# An antibody Fv at the surface of CutA

The target is the divalent-cation tolerance protein CutA from a Nitrospinota bacterium, and the binder is an antibody Fv. All structures and binding effects here come from computation, not measurement.

Target sequence: MKDGRAFRVVLCTAGSEEEGARIAKSLVEQKLCACVNLAPGVRSFYRWEGAVQDDAEVLLIIKTTQEKLQALSDHLAEIHGYDVPEVLAIAVDQGSASYLEWLAESCAD

Starting design: VH: EVQLVESGGGLIQPGGSLRLSCAASGFSFSLYRMSWVRQAPGKGLEWVSVIKVRGFTRYADSVKGRFTISRDNSKNTLYLQMSSLRAEDTAVYYCARLGGRHKPYWGQGTMVTVSS VL: DIQMTQSPFTLSASVGDRVTITCRASQSVSNSLNWYQQKPGKAPKLLIYAASKLESGVPSRFSGSESGTDFTLTISSLQPEDFATYYCQQYDDYPYTFGQGTKVEIK

Predicted structure:
């Protein structure tokens, strides 16, 4: 295991699998991340405008670098269908050396 | 209660400019994308433009380069700056809260007439 | 652009009739579809959101359904106040697009 603290896992939700896939493809094409896992079957509870909501969503698990976070956030804000999309970054502590190398190379250029 | 009130419509000559305003109340304006939608007399609804929470904008092809959407969150106000107006821009213009997984709301509209 | 093909363009019906209006999307829009009612000189009024959810204060005779890219607005028993034009609208991707409208006339 290698030090991974220059890398980020970003959690983001979308309203449909189709939207999630469009977002995932765009992020990878723009080199804003190396990889997106799309996990369907998410049920989300949250308060909005004084009421508890209960929504079906999909989860995007985005693997990227700290350097790309602001550009990633800006692109999500531009293309995401939600007004206030969930975008939360978690620092990676450690990762396998070959995976982290691939991740960095995939976000370069 | 959500309210959207448009103003600034009127009669203008082709090639002219006009700025529409929309006063919003009853919701946290800065947390919602806002749109303009228009309806030519006797015709259907046409989405015109959106401005998102972080200021990103999109335009219908029919108005790109001529119209500019903007917002002032401190005044809870949405704007549409229209320039190089054409006869086909004649319509009722609605301020609308559309998309973003939230319930849509519409203003009552302001009429823009582009005629010699 | 996502095209919304609405049919029929005009519909004549009697009070008490079951009325069905359809929209077809040119690609999947998931459930990101609204139905509006519009009366002359008024702004569109939301009837149905998320394809099938009834807006607060809208009579239960209105309902929405979906099958793939086909969306249906149903009025189970037409009332005199339902004389209006109806629009579907997708909000899955920009530009947001509307069906051409269905004018419901009382026979």

Numbering runs sequentially along each chain, not by an antibody scheme. Binder residues are marked heavy or light; unmarked residues belong to the target.

At the start, CDR-H2 lies along the target helix bearing Asp74, Ala77 and Glu78. CDR-H1 and CDR-H3 meet the following loop, His80 to Val84, and the strand residues Tyr46 and Trp48. The light chain reaches Glu18 and Arg22 on another helix.

## Around the His80 loop

The first variant swaps heavy Lys52 to Arg, heavy Gly100 to Val, light Asp92 to Gly and light Asp93 to Asn. Heavy Lys52 and Gly100 hydrogen-bond to the backbones of Glu78 and Gly81 respectively, light Asp92 pairs with Arg22, and light Asp93 is free. When these swaps enter the starting design, predicted binding declines. Heavy Arg52 finds other backbone partners, but losing the Gly81 bond and Arg22 salt bridge may outweigh that.

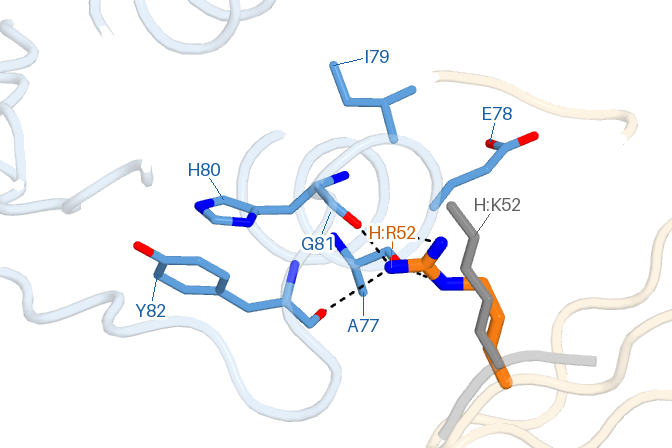
Heavy Lys52 to Arg beside target Ala77 to Tyr82, with the old side chain gray, the new orange and the target blue. In every panel, a dashed line is a polar contact in that particular model; the description keeps to bonds found in a majority of the models.

Next come heavy Phe27 to Leu, Lys52 to Phe, Phe56 to Thr and Gly100 to Arg. Heavy Phe27 grazes Glu49, heavy Phe56 covers Asp74, Ala77 and Glu78, and the others make their backbone bonds. This variant is expected to lose affinity. Heavy Arg100 gains a salt bridge to Glu19, but both backbone bonds go, heavy Thr56 covers only Glu78, and heavy Arg33 loses its Asp83 pairing. Added charge apparently cannot compensate.

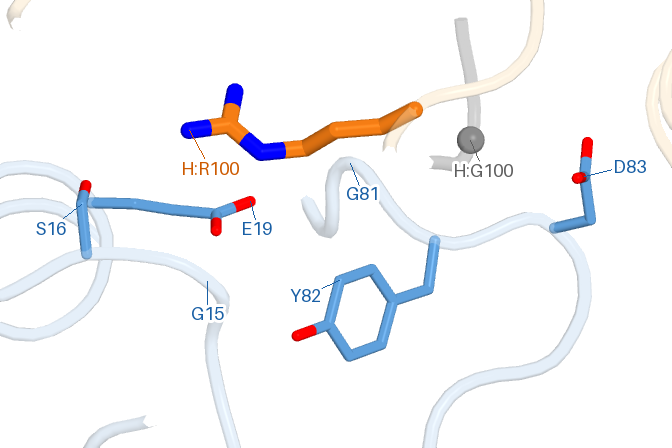
Heavy Gly100 to Arg with target Glu19, Gly81 and Tyr82.

Heavy Arg33 to Pro is paired with light Asp92 to Tyr. The arginine bonds to the backbone from His80 to Tyr82 and holds Asp83 through both charge and its own backbone; the aspartate pairs with Arg22. Predicted binding deteriorates sharply. No reliable placement emerges. Proline lacks a backbone NH and tyrosine lacks charge, so either could be responsible.

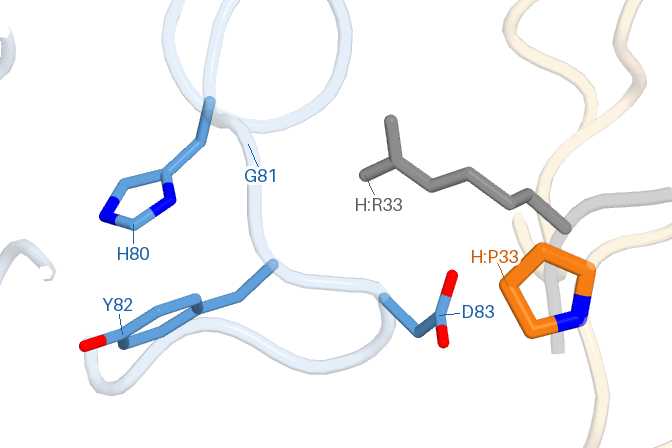
Heavy Arg33 to Pro, overlaid on the earlier pose, beside target His80 to Asp83.

## The Asp74 helix and its neighbours

This variant takes heavy Ser28 to Lys, Arg54 to Leu and Phe56 to Tyr, plus light Asp93 to Leu. Heavy Arg54 engages Ser73, Asp74 and Ala77 beside heavy Phe56; heavy Ser28 skims Glu49, and light Asp93 is unengaged. In the model, it underperforms the running best. Heavy Leu54 only brushes Ala77 and heavy Tyr56 misses Glu78, suggesting a looser hold on the helix.

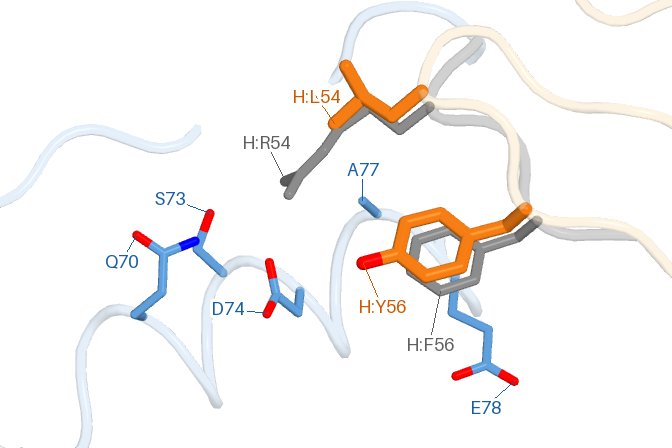
Heavy Phe56 to Tyr and Arg54 to Leu near target Ser73, Asp74, Ala77 and Glu78.

Heavy Arg54 to Tyr and Gly100 to Phe replace the Asp74 salt-bridge partner and the glycine bonded to Gly81. The result is a much weaker predicted hit. Its position is uncertain, though a ring might crowd the spot where glycine lets the backbones meet.

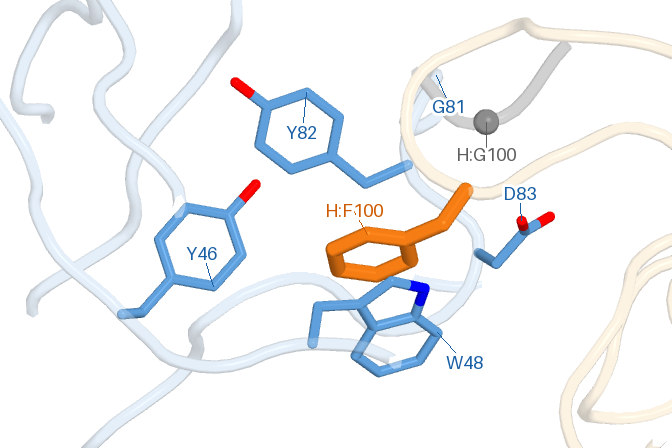
Heavy Gly100 to Phe, overlaid on the earlier pose, near target Trp48, Gly81 and Tyr82.

Heavy Phe56 to Asn comes with heavy Arg101 to Tyr. The phenylalanine covers the helix, while the arginine touches Tyr46 and Tyr82 and pairs with Asp55 and Glu57. Against the running best, this pair likely loses heavily on binding. No dependable complex forms, plausibly because helix coverage and charge pairing are removed together.

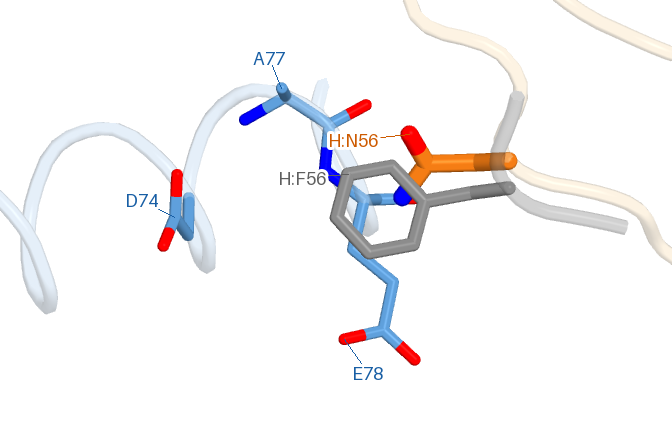
Heavy Phe56 to Asn, overlaid on the earlier pose, with target Asp74, Ala77 and Glu78.

Heavy Phe56 to Tyr alters that same ring, alongside light Val29 to Ile, which grazes Glu18 as valine. With both introduced, computed binding holds about steady. Heavy Tyr56 still rests on Ala77 and Glu78 and bonds to the Asp74 backbone, so the hydroxyl seems tolerated. Light Ile29 makes no lasting contact. The starting design remains the running best.

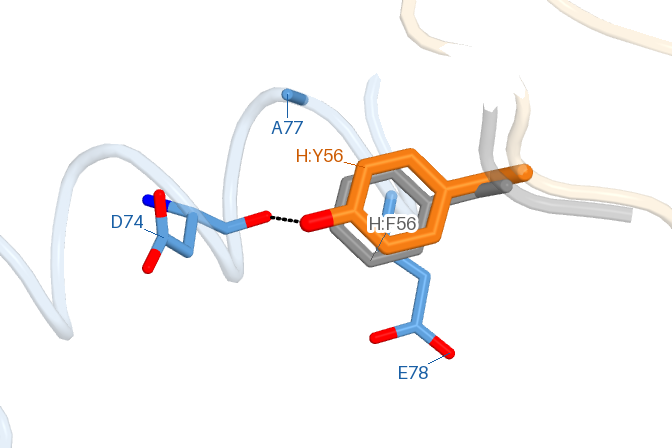
Heavy Phe56 to Tyr against target Asp74, Ala77 and Glu78.

## CDR-H1 and the light-chain edge

Heavy Arg33 to Met changes the residue gripping the His80 to Asp83 loop, while light Ser32 to Arg changes an idle one. The variant is predicted to gain affinity and becomes the running best. Heavy Met33 lies against Tyr82 and Asp83, keeping its backbone bond to the latter. Light Arg32 reaches Gly15 and pairs with Glu19. Either swap may help, but a charge at heavy 33 appears dispensable.

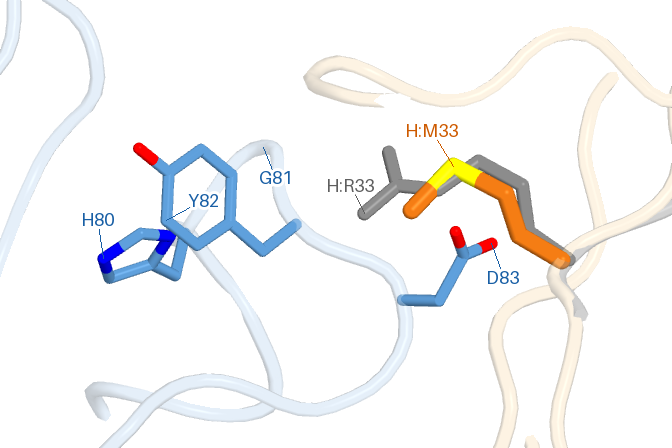
Heavy Arg33 to Met beside target His80 to Asp83.

The next swaps are heavy Leu31 to Arg, heavy His102 to Met, light Asp92 to Tyr and light Asp93 to Glu. Heavy Leu31 touches Val84, heavy His102 meets Tyr46 and Trp48, and both light aspartates now pair with Arg22. Modelled binding falls steeply. With no trustworthy pose and several patches disturbed, the cause stays open.

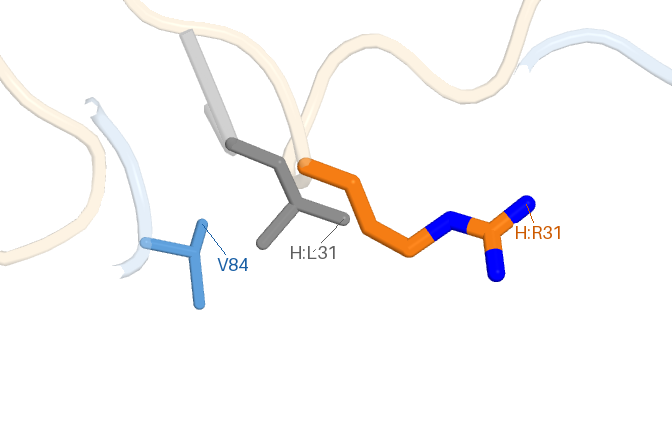
Heavy Leu31 to Arg, shown with target Val84.

Heavy Arg54 to Lys and Phe56 to Tyr act on the helix, where the arginine engages Ser73, Asp74 and Ala77 and the ring covers Ala77 and Glu78. The binder is expected to perform like the running best, which stays. Heavy Lys54 keeps only Ala77, while heavy Tyr56 bonds to the Asp74 backbone. The lost salt bridge may be minor, or offset by that bond.

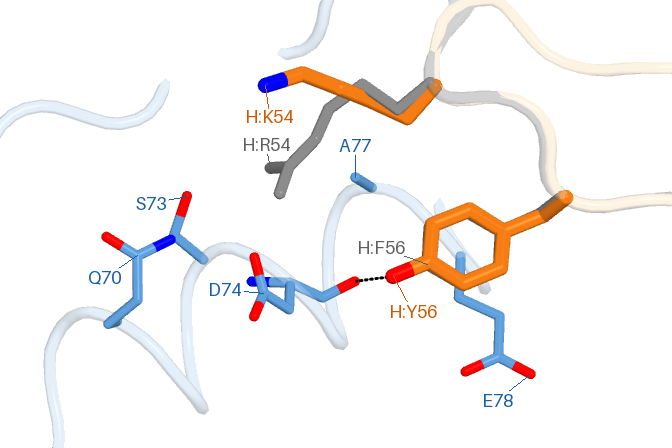
Heavy Phe56 to Tyr and Arg54 to Lys near target Ser73, Asp74, Ala77 and Glu78.

Heavy Leu31 to Met, Tyr32 to Trp and Met33 to Phe join light Asp92 to Gln. The heavy trio spans Trp48, Glu49 and Tyr82 to Val84; light Asp92 holds Ser16 and Arg22. This is a far weaker hit by prediction. It finds no settled position, perhaps through crowding in CDR-H1 or the missing charge opposite Arg22.

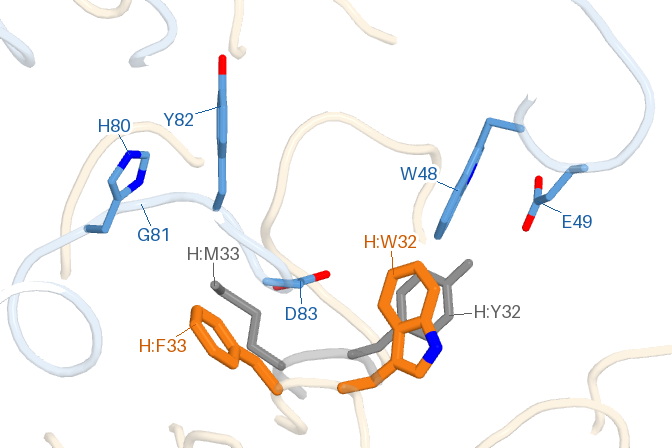
Heavy Met33 to Phe and Tyr32 to Trp near target Trp48, Glu49, Tyr82 and Asp83.

## Across the helix and loop

Heavy Met33 to Gln, Phe56 to Tyr and Arg58 to Tyr accompany light Ser30 to Gly. Heavy Met33 lies on Tyr82 and Asp83, heavy Phe56 on Ala77 and Glu78; heavy Arg58 is free, and light Ser30 skims Ser16 and Glu18. The set likely wins on binding and is carried forward. Heavy Gln33, Tyr56 and Tyr58 bond to the backbones of Gly81, Asp74 and Glu78 respectively. Neutral donors seem to suit this exposed backbone, though heavy Tyr56 brought no clear gain earlier.

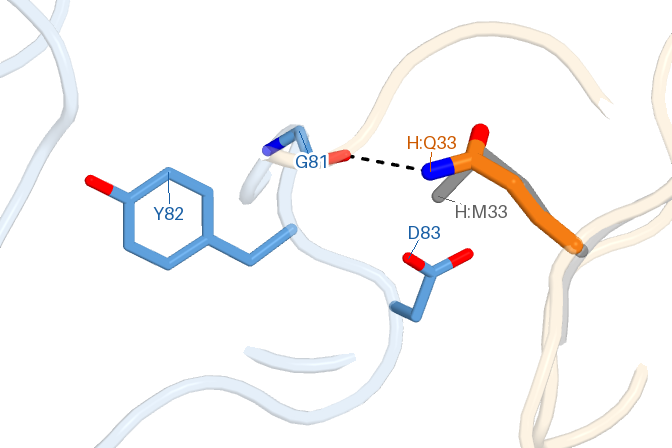
Heavy Met33 to Gln beside target Gly81, Tyr82 and Asp83.

Next are heavy Lys52 to Arg, Arg54 to Leu and Tyr56 to Arg, with light Asp92 to Leu. The heavy residues hold Asp74, Ala77, Glu78 and His80, and the aspartate holds Ser16 and Arg22. When these go in, predicted binding drops sharply. Heavy Arg52 adds backbone bonds, but both links to Asp74 and the light Asp92 salt bridge vanish, probably costing more.

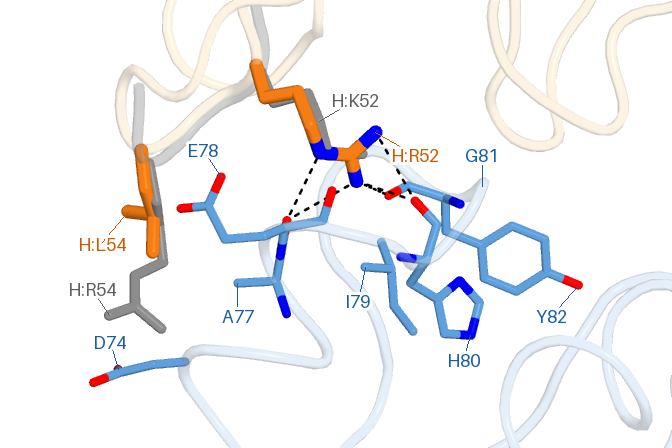
Heavy Lys52 to Arg and Arg54 to Leu along target Asp74 and Ala77 to Tyr82.

Heavy Gln33 to Arg and Arg54 to Leu combine with light Arg32 to Lys and Asp92 to Leu. The outgoing residues touch, in order, Gly81 and Asp83; Asp74 and Ala77; Gly15; and Ser16 and Arg22. This variant is expected to lose much affinity. No credible pose results. Arginine at heavy 33 was accommodated at the start, so the leucines, which remove salt bridges, are likelier suspects.

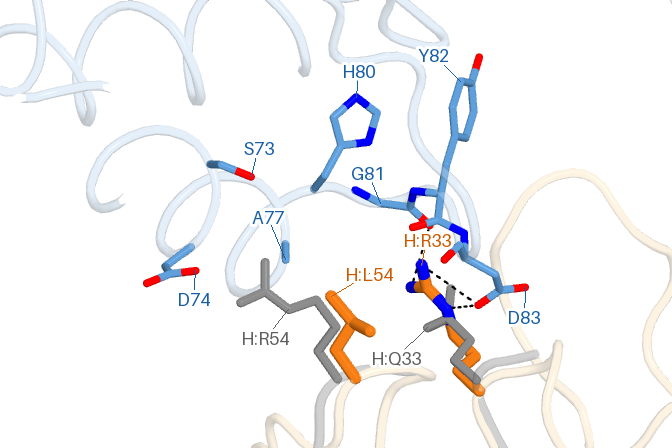
Heavy Gln33 to Arg and Arg54 to Leu near target Asp74, Ala77, Gly81 and Asp83.

Heavy Leu31 to Tyr and Tyr56 to Lys come with light Val29 to Thr and Tyr94 to His. Only heavy Tyr56, on the helix, has substantial contacts. Computed binding deteriorates greatly. Heavy Lys56 holds nothing despite the nearby acids, and heavy Lys52 slips off Glu78, suggesting that the ring matters more than charge.

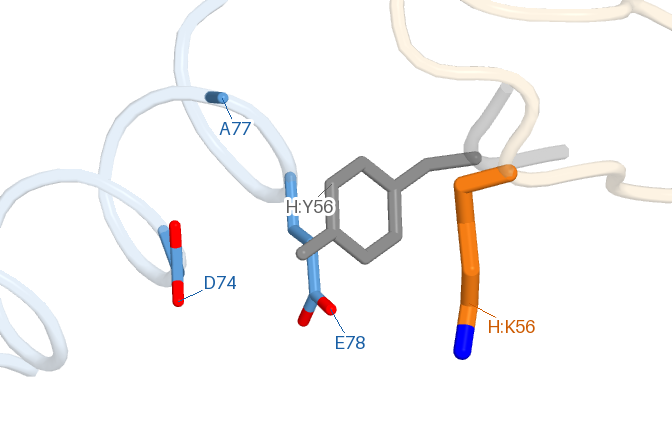
Heavy Tyr56 to Lys with target Asp74, Ala77 and Glu78.

Heavy Ser28 to Lys, Tyr32 to Arg and Arg54 to Lys join light Ser28 to Leu. Heavy Tyr32 bonds to Trp48 and Glu49, heavy Arg54 engages Asp74 and Ala77, and the serines contribute little. In the model, this binder outperforms the running best and replaces it. Heavy Arg32 pairs with Asp83 and light Leu28 rests against Glu18, both plausible gains. Heavy Lys54 keeps only Ala77, and heavy Lys28 stays free.

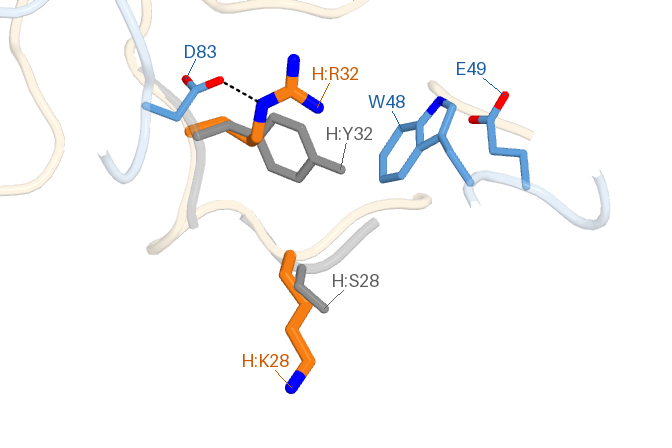
Heavy Tyr32 to Arg and Ser28 to Lys, with target Trp48, Glu49 and Asp83.

Heavy Leu31 to Lys, Tyr56 to Arg and Gly100 to Thr accompany light Tyr94 to Leu. Heavy Tyr56 covers the helix and heavy Gly100 bonds to Gly81; the others only skim the loop. The outcome is a much weaker predicted hit. Heavy Arg56 pairs with Glu78 and heavy Thr100 bonds to the loop, yet heavy positions 54 and 56 both leave Ala77, and heavy Lys52 leaves Glu78. Lost helix coverage may explain the fall.

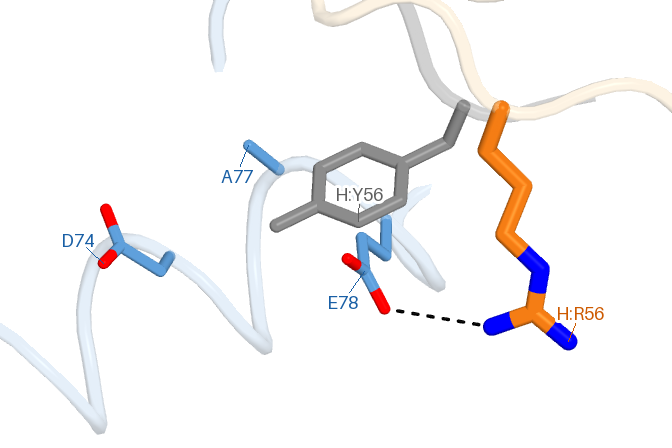
Heavy Tyr56 to Arg with target Asp74, Ala77 and Glu78.

## What the target favors

The overall best carries heavy Lys28, Arg32, Gln33, Lys54, Tyr56 and Tyr58, with light Leu28, Gly30 and Arg32. It is predicted to bind far better than the start, with a confidently modelled interface.

Final design: VH: EVQLVESGGGLIQPGGSLRLSCAASGFKFSLRQMSWVRQAPGKGLEWVSVIKVKGYTYYADSVKGRFTISRDNSKNTLYLQMSSLRAEDTAVYYCARLGGRHKPYWGQGTMVTVSS VL: DIQMTQSPFTLSASVGDRVTITCRASQLVGNRLNWYQQKPGKAPKLLIYAASKLESGVPSRFSGSESGTDFTLTISSLQPEDFATYYCQQYDDYPYTFGQGTKVEIK

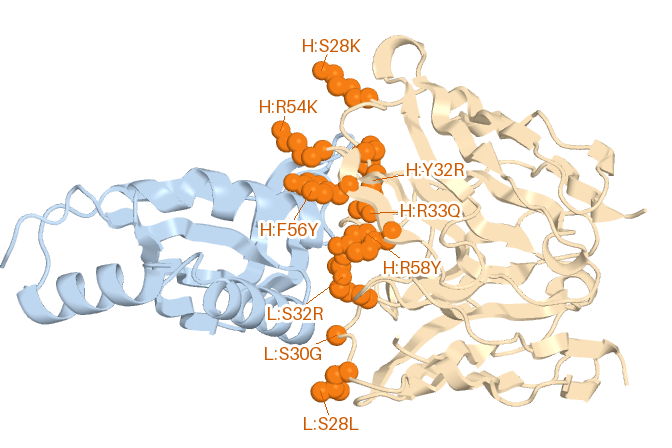
The final complex, with the target pale blue, the binder pale orange and side chains that differ from the start as orange spheres.

The predictions favor an aromatic ring at heavy 56 over Ala77 and Glu78, with lysine or arginine at heavy 54. They favor hydrogen-bond donors to the target backbone from heavy Gln33, Lys52 and Tyr58, and glycine at heavy 100 against Gly81. Charges are best placed opposite specific partners: heavy Arg32 at Asp83, heavy Arg101 at Asp55 and Glu57, and light Asp92 and Asp93 at Arg22. Heavy His102 covers Trp48, while light Leu28 and Arg32 extend the edge to Glu18 and Gly15.

The changes to avoid are removing the ring at heavy 56, adding a side chain at heavy 100, placing leucine or tyrosine at heavy 54, and neutralizing light Asp92. Every variant with one of these fares worse in the predictions, although each always came with other swaps.